An aspartate on one helix of the target sits within reach of both a tyrosine and a serine of the starting nanobody, accepting hydrogen bonds from their hydroxyls. Nearby lie more acidic residues, a hydrophobic patch and a strand with exposed backbone. The target is a Streptosporangium transcriptional regulator with an XRE-family HTH domain, or possibly one domain of that protein. All structures and outcomes here come from computation, and none from an assay.

Target sequence: MTHLMKRLDEHRRSQGITLVVVAGQLGTYKSTLSKWSSGSDSPLFHRAVAYASAVNARIVLPHQGRVLAEGLDIVDALPDLRRFVGAPYRRMAARVGLHYKTLETFEARTGPRYLSTVEMYAAGLGLSLGMLPAVELAVAP

Starting nanobody: QVQLVESGGGLVQAEGSLRLSCLVSGDDISLTTVGWYRQAPGKQREFVARIYYLGFISYADSVRGRFTISKDNSKKTLYLQMGSLQPEDTAVYYCRLLSYSGYWGQGTQVTVSS

Residues are numbered sequentially along each chain, without an antibody numbering scheme, which makes the aspartate D80. Each mutant is built from and compared with the incumbent, the best design so far.

The edit L31D, in CDR1, is predicted to be tolerated, without real gain. Leucine rests against target R66, and aspartate keeps that contact while adding a salt bridge. Elsewhere, binder L98 loses touch with target D73. The new charge pair may only repay the cost of drawing charges out of water. The starting design remains the incumbent.

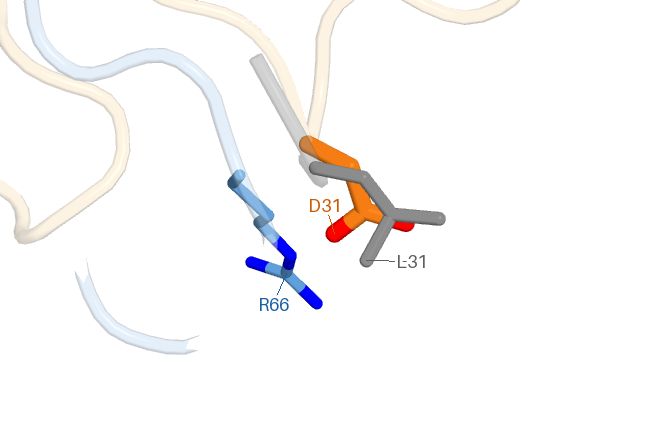
L31D beside target R66, with the old side chain in gray, the new one in orange and the target in blue. Each close-up shows one of several predicted models, with close polar atoms joined by dashes; the discussion ignores those that don't recur across predictions.

In CDR2, F56L is expected to hurt. Phenylalanine lies across D80, L81 and F84 of the target helix, whereas leucine no longer reaches L81. The smaller side chain probably covers this surface less completely, and F56 stays.

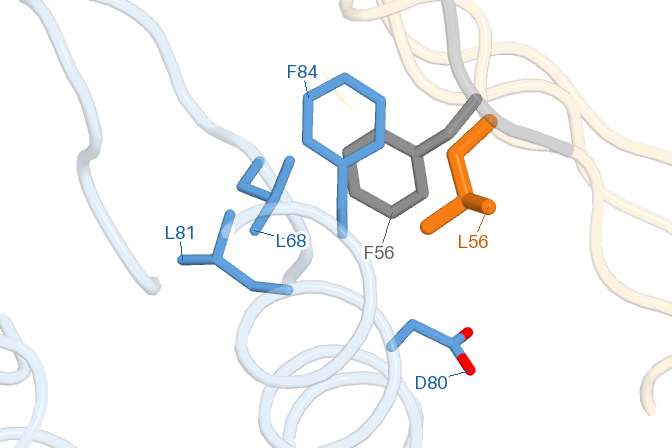
F56L with target L68, D80, L81 and F84.

Y52N, in the same loop, is predicted to be damaging. The tyrosine touches target L68, A77 and D80 and hydrogen-bonds to D80, but asparagine retains only L68. The binder shifts, gaining some contacts through CDR1 and the framework while its L54 and F56 leave target H63 and L81, respectively. Asparagine seems too short to replace the ring and its hydroxyl, and the edit is dropped.

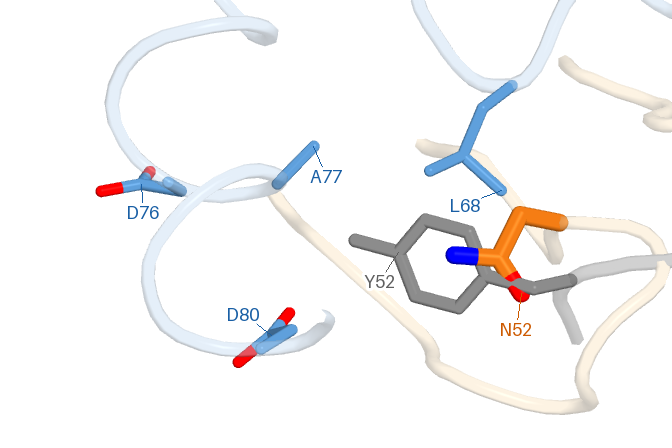
Y52N with target L68, D76, A77 and D80.

The CDR1 edit T33N is expected to hurt badly. Threonine hydrogen-bonds to the backbone of target L68. With asparagine, the binder cannot be placed reliably, so there are no new contacts to interpret. A longer amide may fit poorly where a short hydroxyl meets the strand. The incumbent stands.

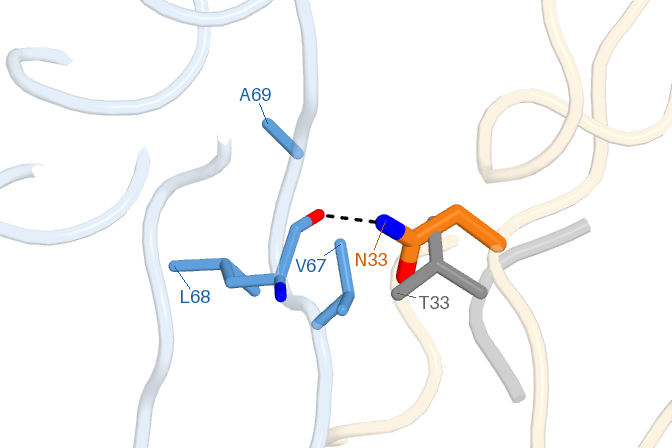
T33N beside target V67, L68 and A69.

L98I, in CDR3, is predicted to be advantageous. Leucine leans on target D73, while isoleucine settles against A69 and E70 on the strand. The two are isomers, which points to shape: branching nearer the backbone may suit packing along a strand. This mutant becomes the incumbent.

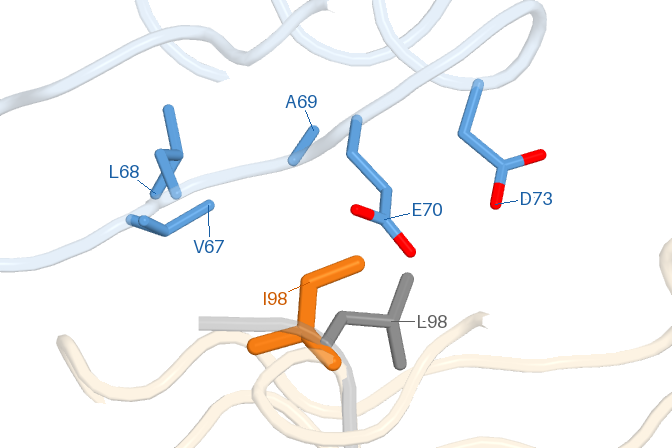
L98I with target V67, L68, A69, E70 and D73.

For Y52M, the prediction is severely damaging. Tyrosine's packing on target L68, A77 and D80, and its hydrogen bond to D80, give way to a complex too uncertain to describe. Methionine offers neither a flat ring nor a hydroxyl, suggesting that hydrophobic bulk alone is insufficient. Y52 is retained.

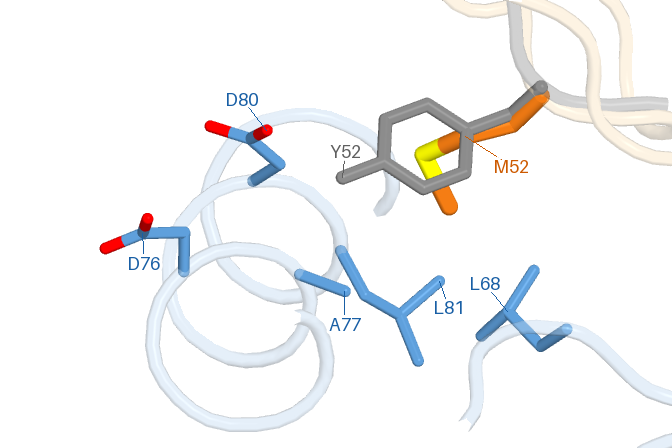
Y52M with target L68, D76, A77, D80 and L81.

L54N, also in CDR2, is expected to hurt greatly. Leucine spans target H63 and F84. Asparagine keeps only F84, and nearby binder F56 parts from target L81. A polar amide is probably a poor match for these ring surfaces, and the leucine stays.

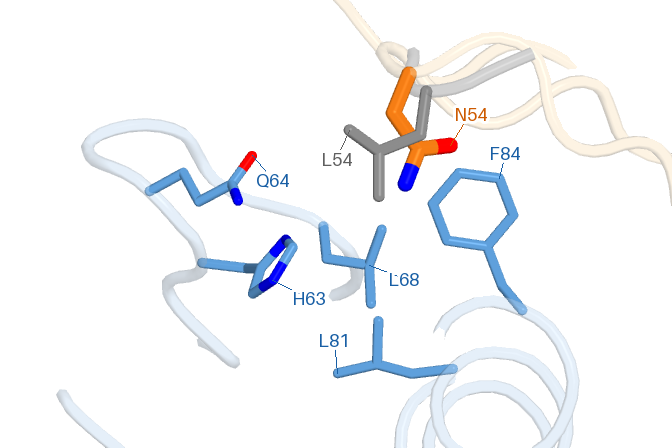
L54N among target H63, Q64, L68, L81 and F84.

Back in CDR1, L31Y is predicted to be neutral. Tyrosine lies against target R66 just as leucine does, and its larger ring finds no further partner. The incumbent is unchanged.

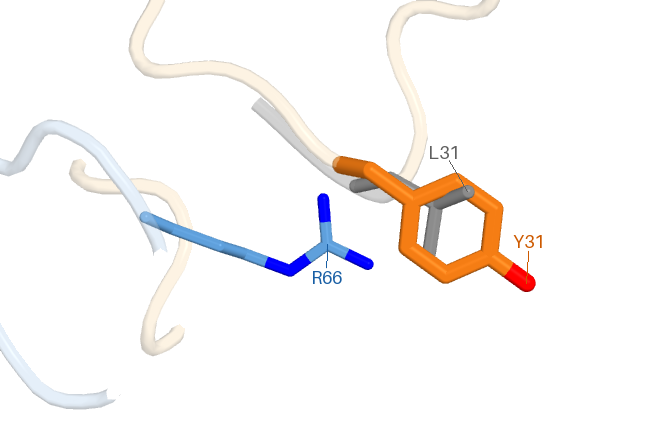
L31Y next to target R66.

The CDR2 edit Y53F is expected to help. Tyrosine hydrogen-bonds to the side chain and backbone of target H63 while resting on R66, V67 and L68. Phenylalanine keeps that packing and exchanges the hydrogen bonds for packing against H63. Burying a hydroxyl costs its interactions with water, and here the bonds it makes may not cover that cost. F53 joins I98 in the incumbent.

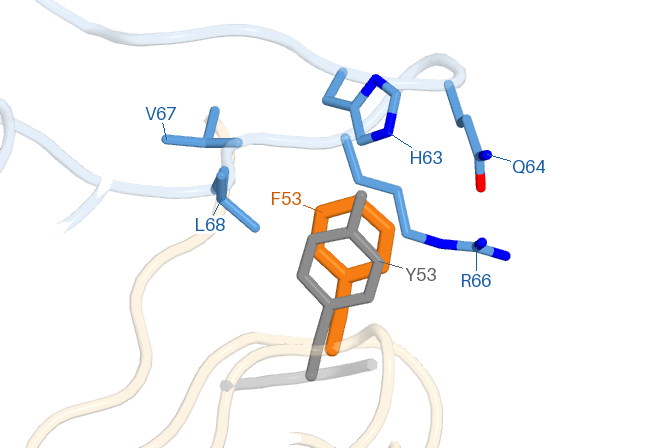
Y53F with target H63, Q64, R66, V67 and L68.

F56W is predicted to be strongly damaging. Tryptophan preserves phenylalanine's contacts with target D80, L81 and F84 and adds L68, although binder L54 loses target H63. The contacts do not readily explain so large a penalty. Since leucine also fares worse, the site may favor phenylalanine's particular size and shape. The edit is discarded.

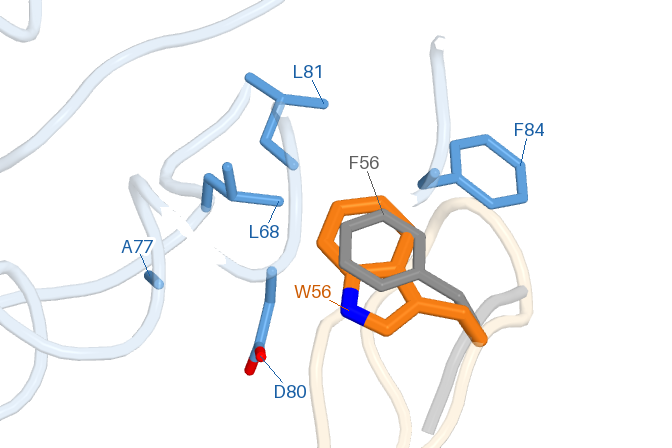
F56W with target L68, A77, D80, L81 and F84.

In CDR3, Y103F is expected to make little difference. Tyrosine touches target A138, and phenylalanine instead meets V135 and L137. The exchange near the target's C-terminus appears roughly even, and Y103 stays.

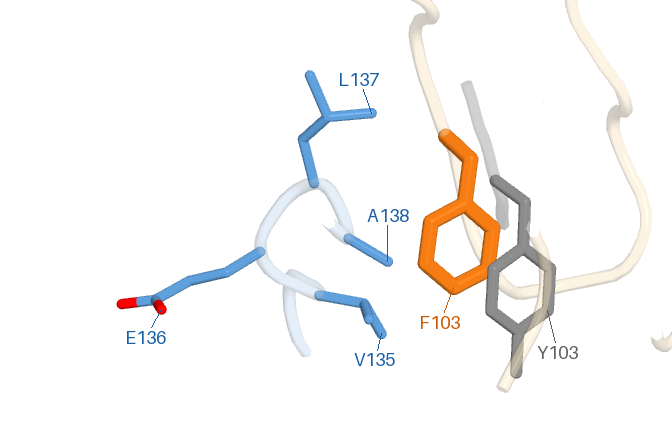
Y103F alongside target V135, E136, L137 and A138.

Together, L31S and I98G are predicted to be damaging. Serine keeps the backbone hydrogen bond that L31 makes to target R66 in the incumbent but loses the packing. Glycine gives up target A69 and E70 and finds no lasting partner. The binder shifts and, despite gains elsewhere, loses hydrogen bonds to target L68, D73 and D80. The tolerance of position 31 makes glycine the likelier cause, though neither edit is isolated. Both are dropped.

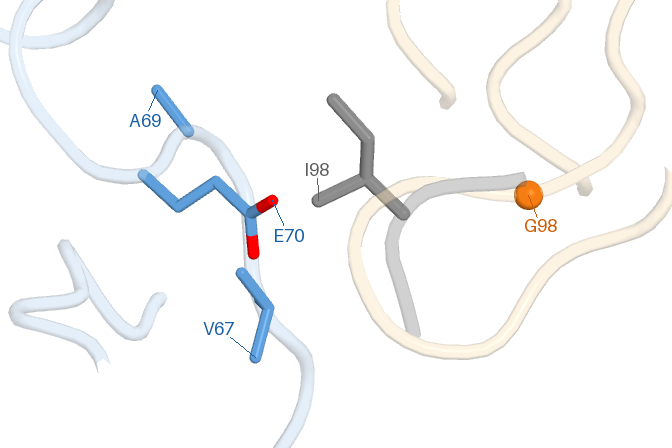
I98G beside target V67, A69 and E70.

Pairing Y52F with F53P is expected to hurt severely. The incumbent's rings cover target H63, R66, V67, L68, A77 and D80 between them, but the mutant has no dependable placement. Y52F removes the hydroxyl that bonds to D80, while proline removes an aromatic ring and constrains the loop. Either or both could be responsible, and neither is kept.

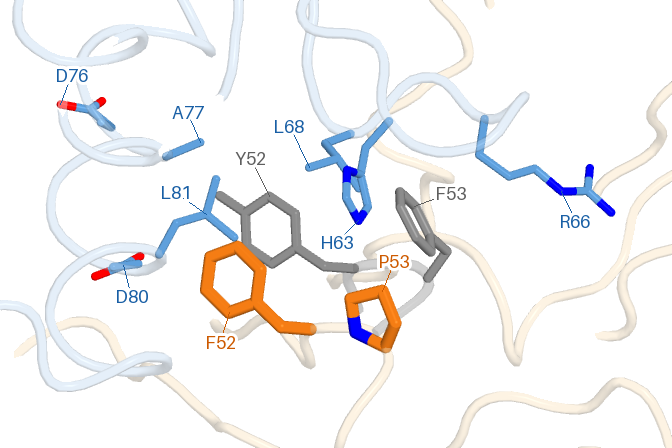
Y52F and F53P with target H63, R66, L68, A77 and D80 among the residues drawn.

The mutant carrying T33S and Y100R is predicted to be advantageous. Serine preserves threonine's hydrogen bond to the backbone of target L68. In CDR3, the incumbent's Y100 hydrogen-bonds with target R58 and G65 and touches R66, V67 and L132. Arginine instead lies against target E136 and forms a salt bridge with it, despite approaching the positive R58.

The binder also shifts: its R50 trades target D73 for salt bridges with D76 and D80, its F56 reaches target L68, and its Y37 releases D73. Better charge pairing may explain the gain, but the credit cannot be divided between the edits. Both enter the incumbent.

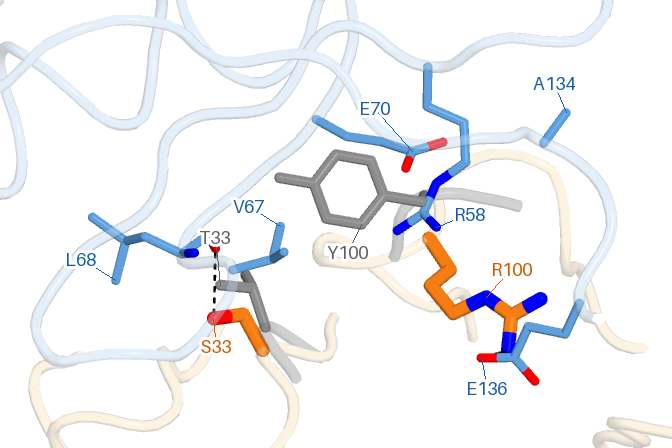
T33S and Y100R, with the old binder laid onto the new pose, near target R58, V67, L68, E70, A134 and E136.

Combined, I98V and R100I are expected to hurt considerably. Valine still lies along the target strand but lacks isoleucine's backbone-to-backbone hydrogen bond with E70. I100 touches target L132 and bonds through its backbone to R58, but forfeits the E136 salt bridge. As the binder moves, its R50 returns from target D76 and D80 to D73, and its Y52 loses the hydrogen bond to D80. The disrupted polar network is a plausible cause, though neither edit can be singled out. The incumbent holds.

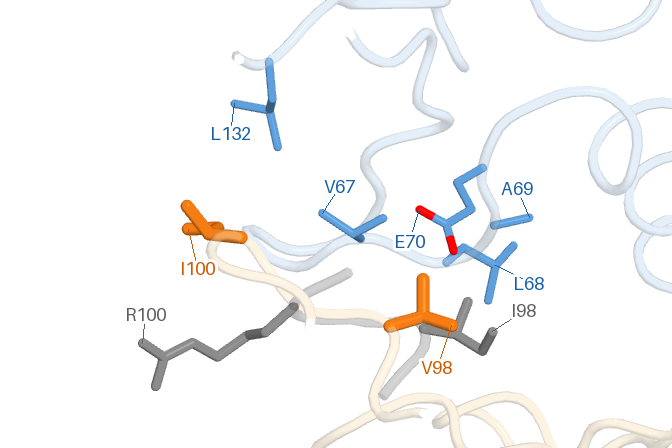
I98V and R100I, with the old binder laid onto the new pose, near target V67, L68, A69, E70 and L132.

L31I is predicted to be tolerated, with no advantage. Isoleucine takes over leucine's contact with target R66, while binder L54 slips off target L68. Position 31 again seems indifferent to side-chain type, and leucine remains.

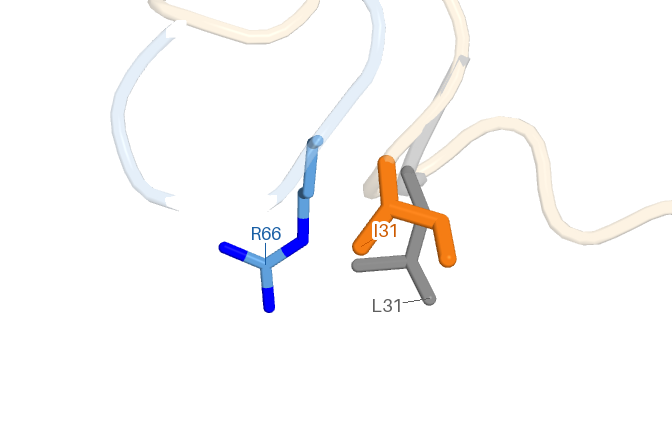
L31I against target R66.

The best design overall carries T33S, Y53F, L98I and Y100R. It is predicted to be far better than the starting nanobody, and its interface is modelled with confidence.

Final nanobody: QVQLVESGGGLVQAEGSLRLSCLVSGDDISLTSVGWYRQAPGKQREFVARIYFLGFISYADSVRGRFTISKDNSKKTLYLQMGSLQPEDTAVYYCRLISRSGYWGQGTQVTVSS

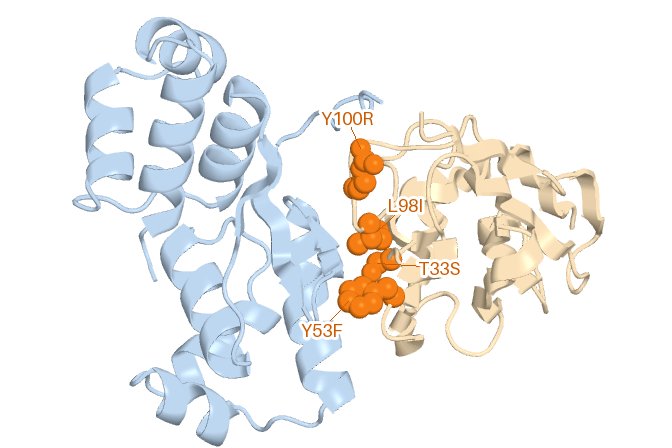
The whole final complex, with the target in pale blue, the binder in pale orange and the side chains that differ from the start as orange spheres.

Against this target, the predictions favor a closely fitted, largely hydrophobic CDR2. Binder position 52 suits tyrosine, whose ring packs while its hydroxyl joins binder S58 at target D80. Phenylalanine at 53, leucine at 54 and phenylalanine at 56 cover the target from H63 and L68 to L81 and F84. Along the target strand, a small hydroxyl side chain at binder position 33 and isoleucine at 98 are favored, accompanied by hydrogen bonds from binder S99 and S101. Around this core, binder arginines meet the target's acids: R50 with D76 and D80, R96 with D73, and R100 with E136.

The substitutions tried singly at binder positions 31 and 103 offer little. The predictions argue against asparagine at 33, 52 or 54, methionine at 52, and either leucine or tryptophan at 56. On the less certain evidence of paired edits, they also discourage proline at 53, a smaller side chain at 98 and loss of the positive charge at 100. An added salt bridge or a larger contact surface does not by itself improve predicted binding, which appears to depend on how well each side chain fits its place.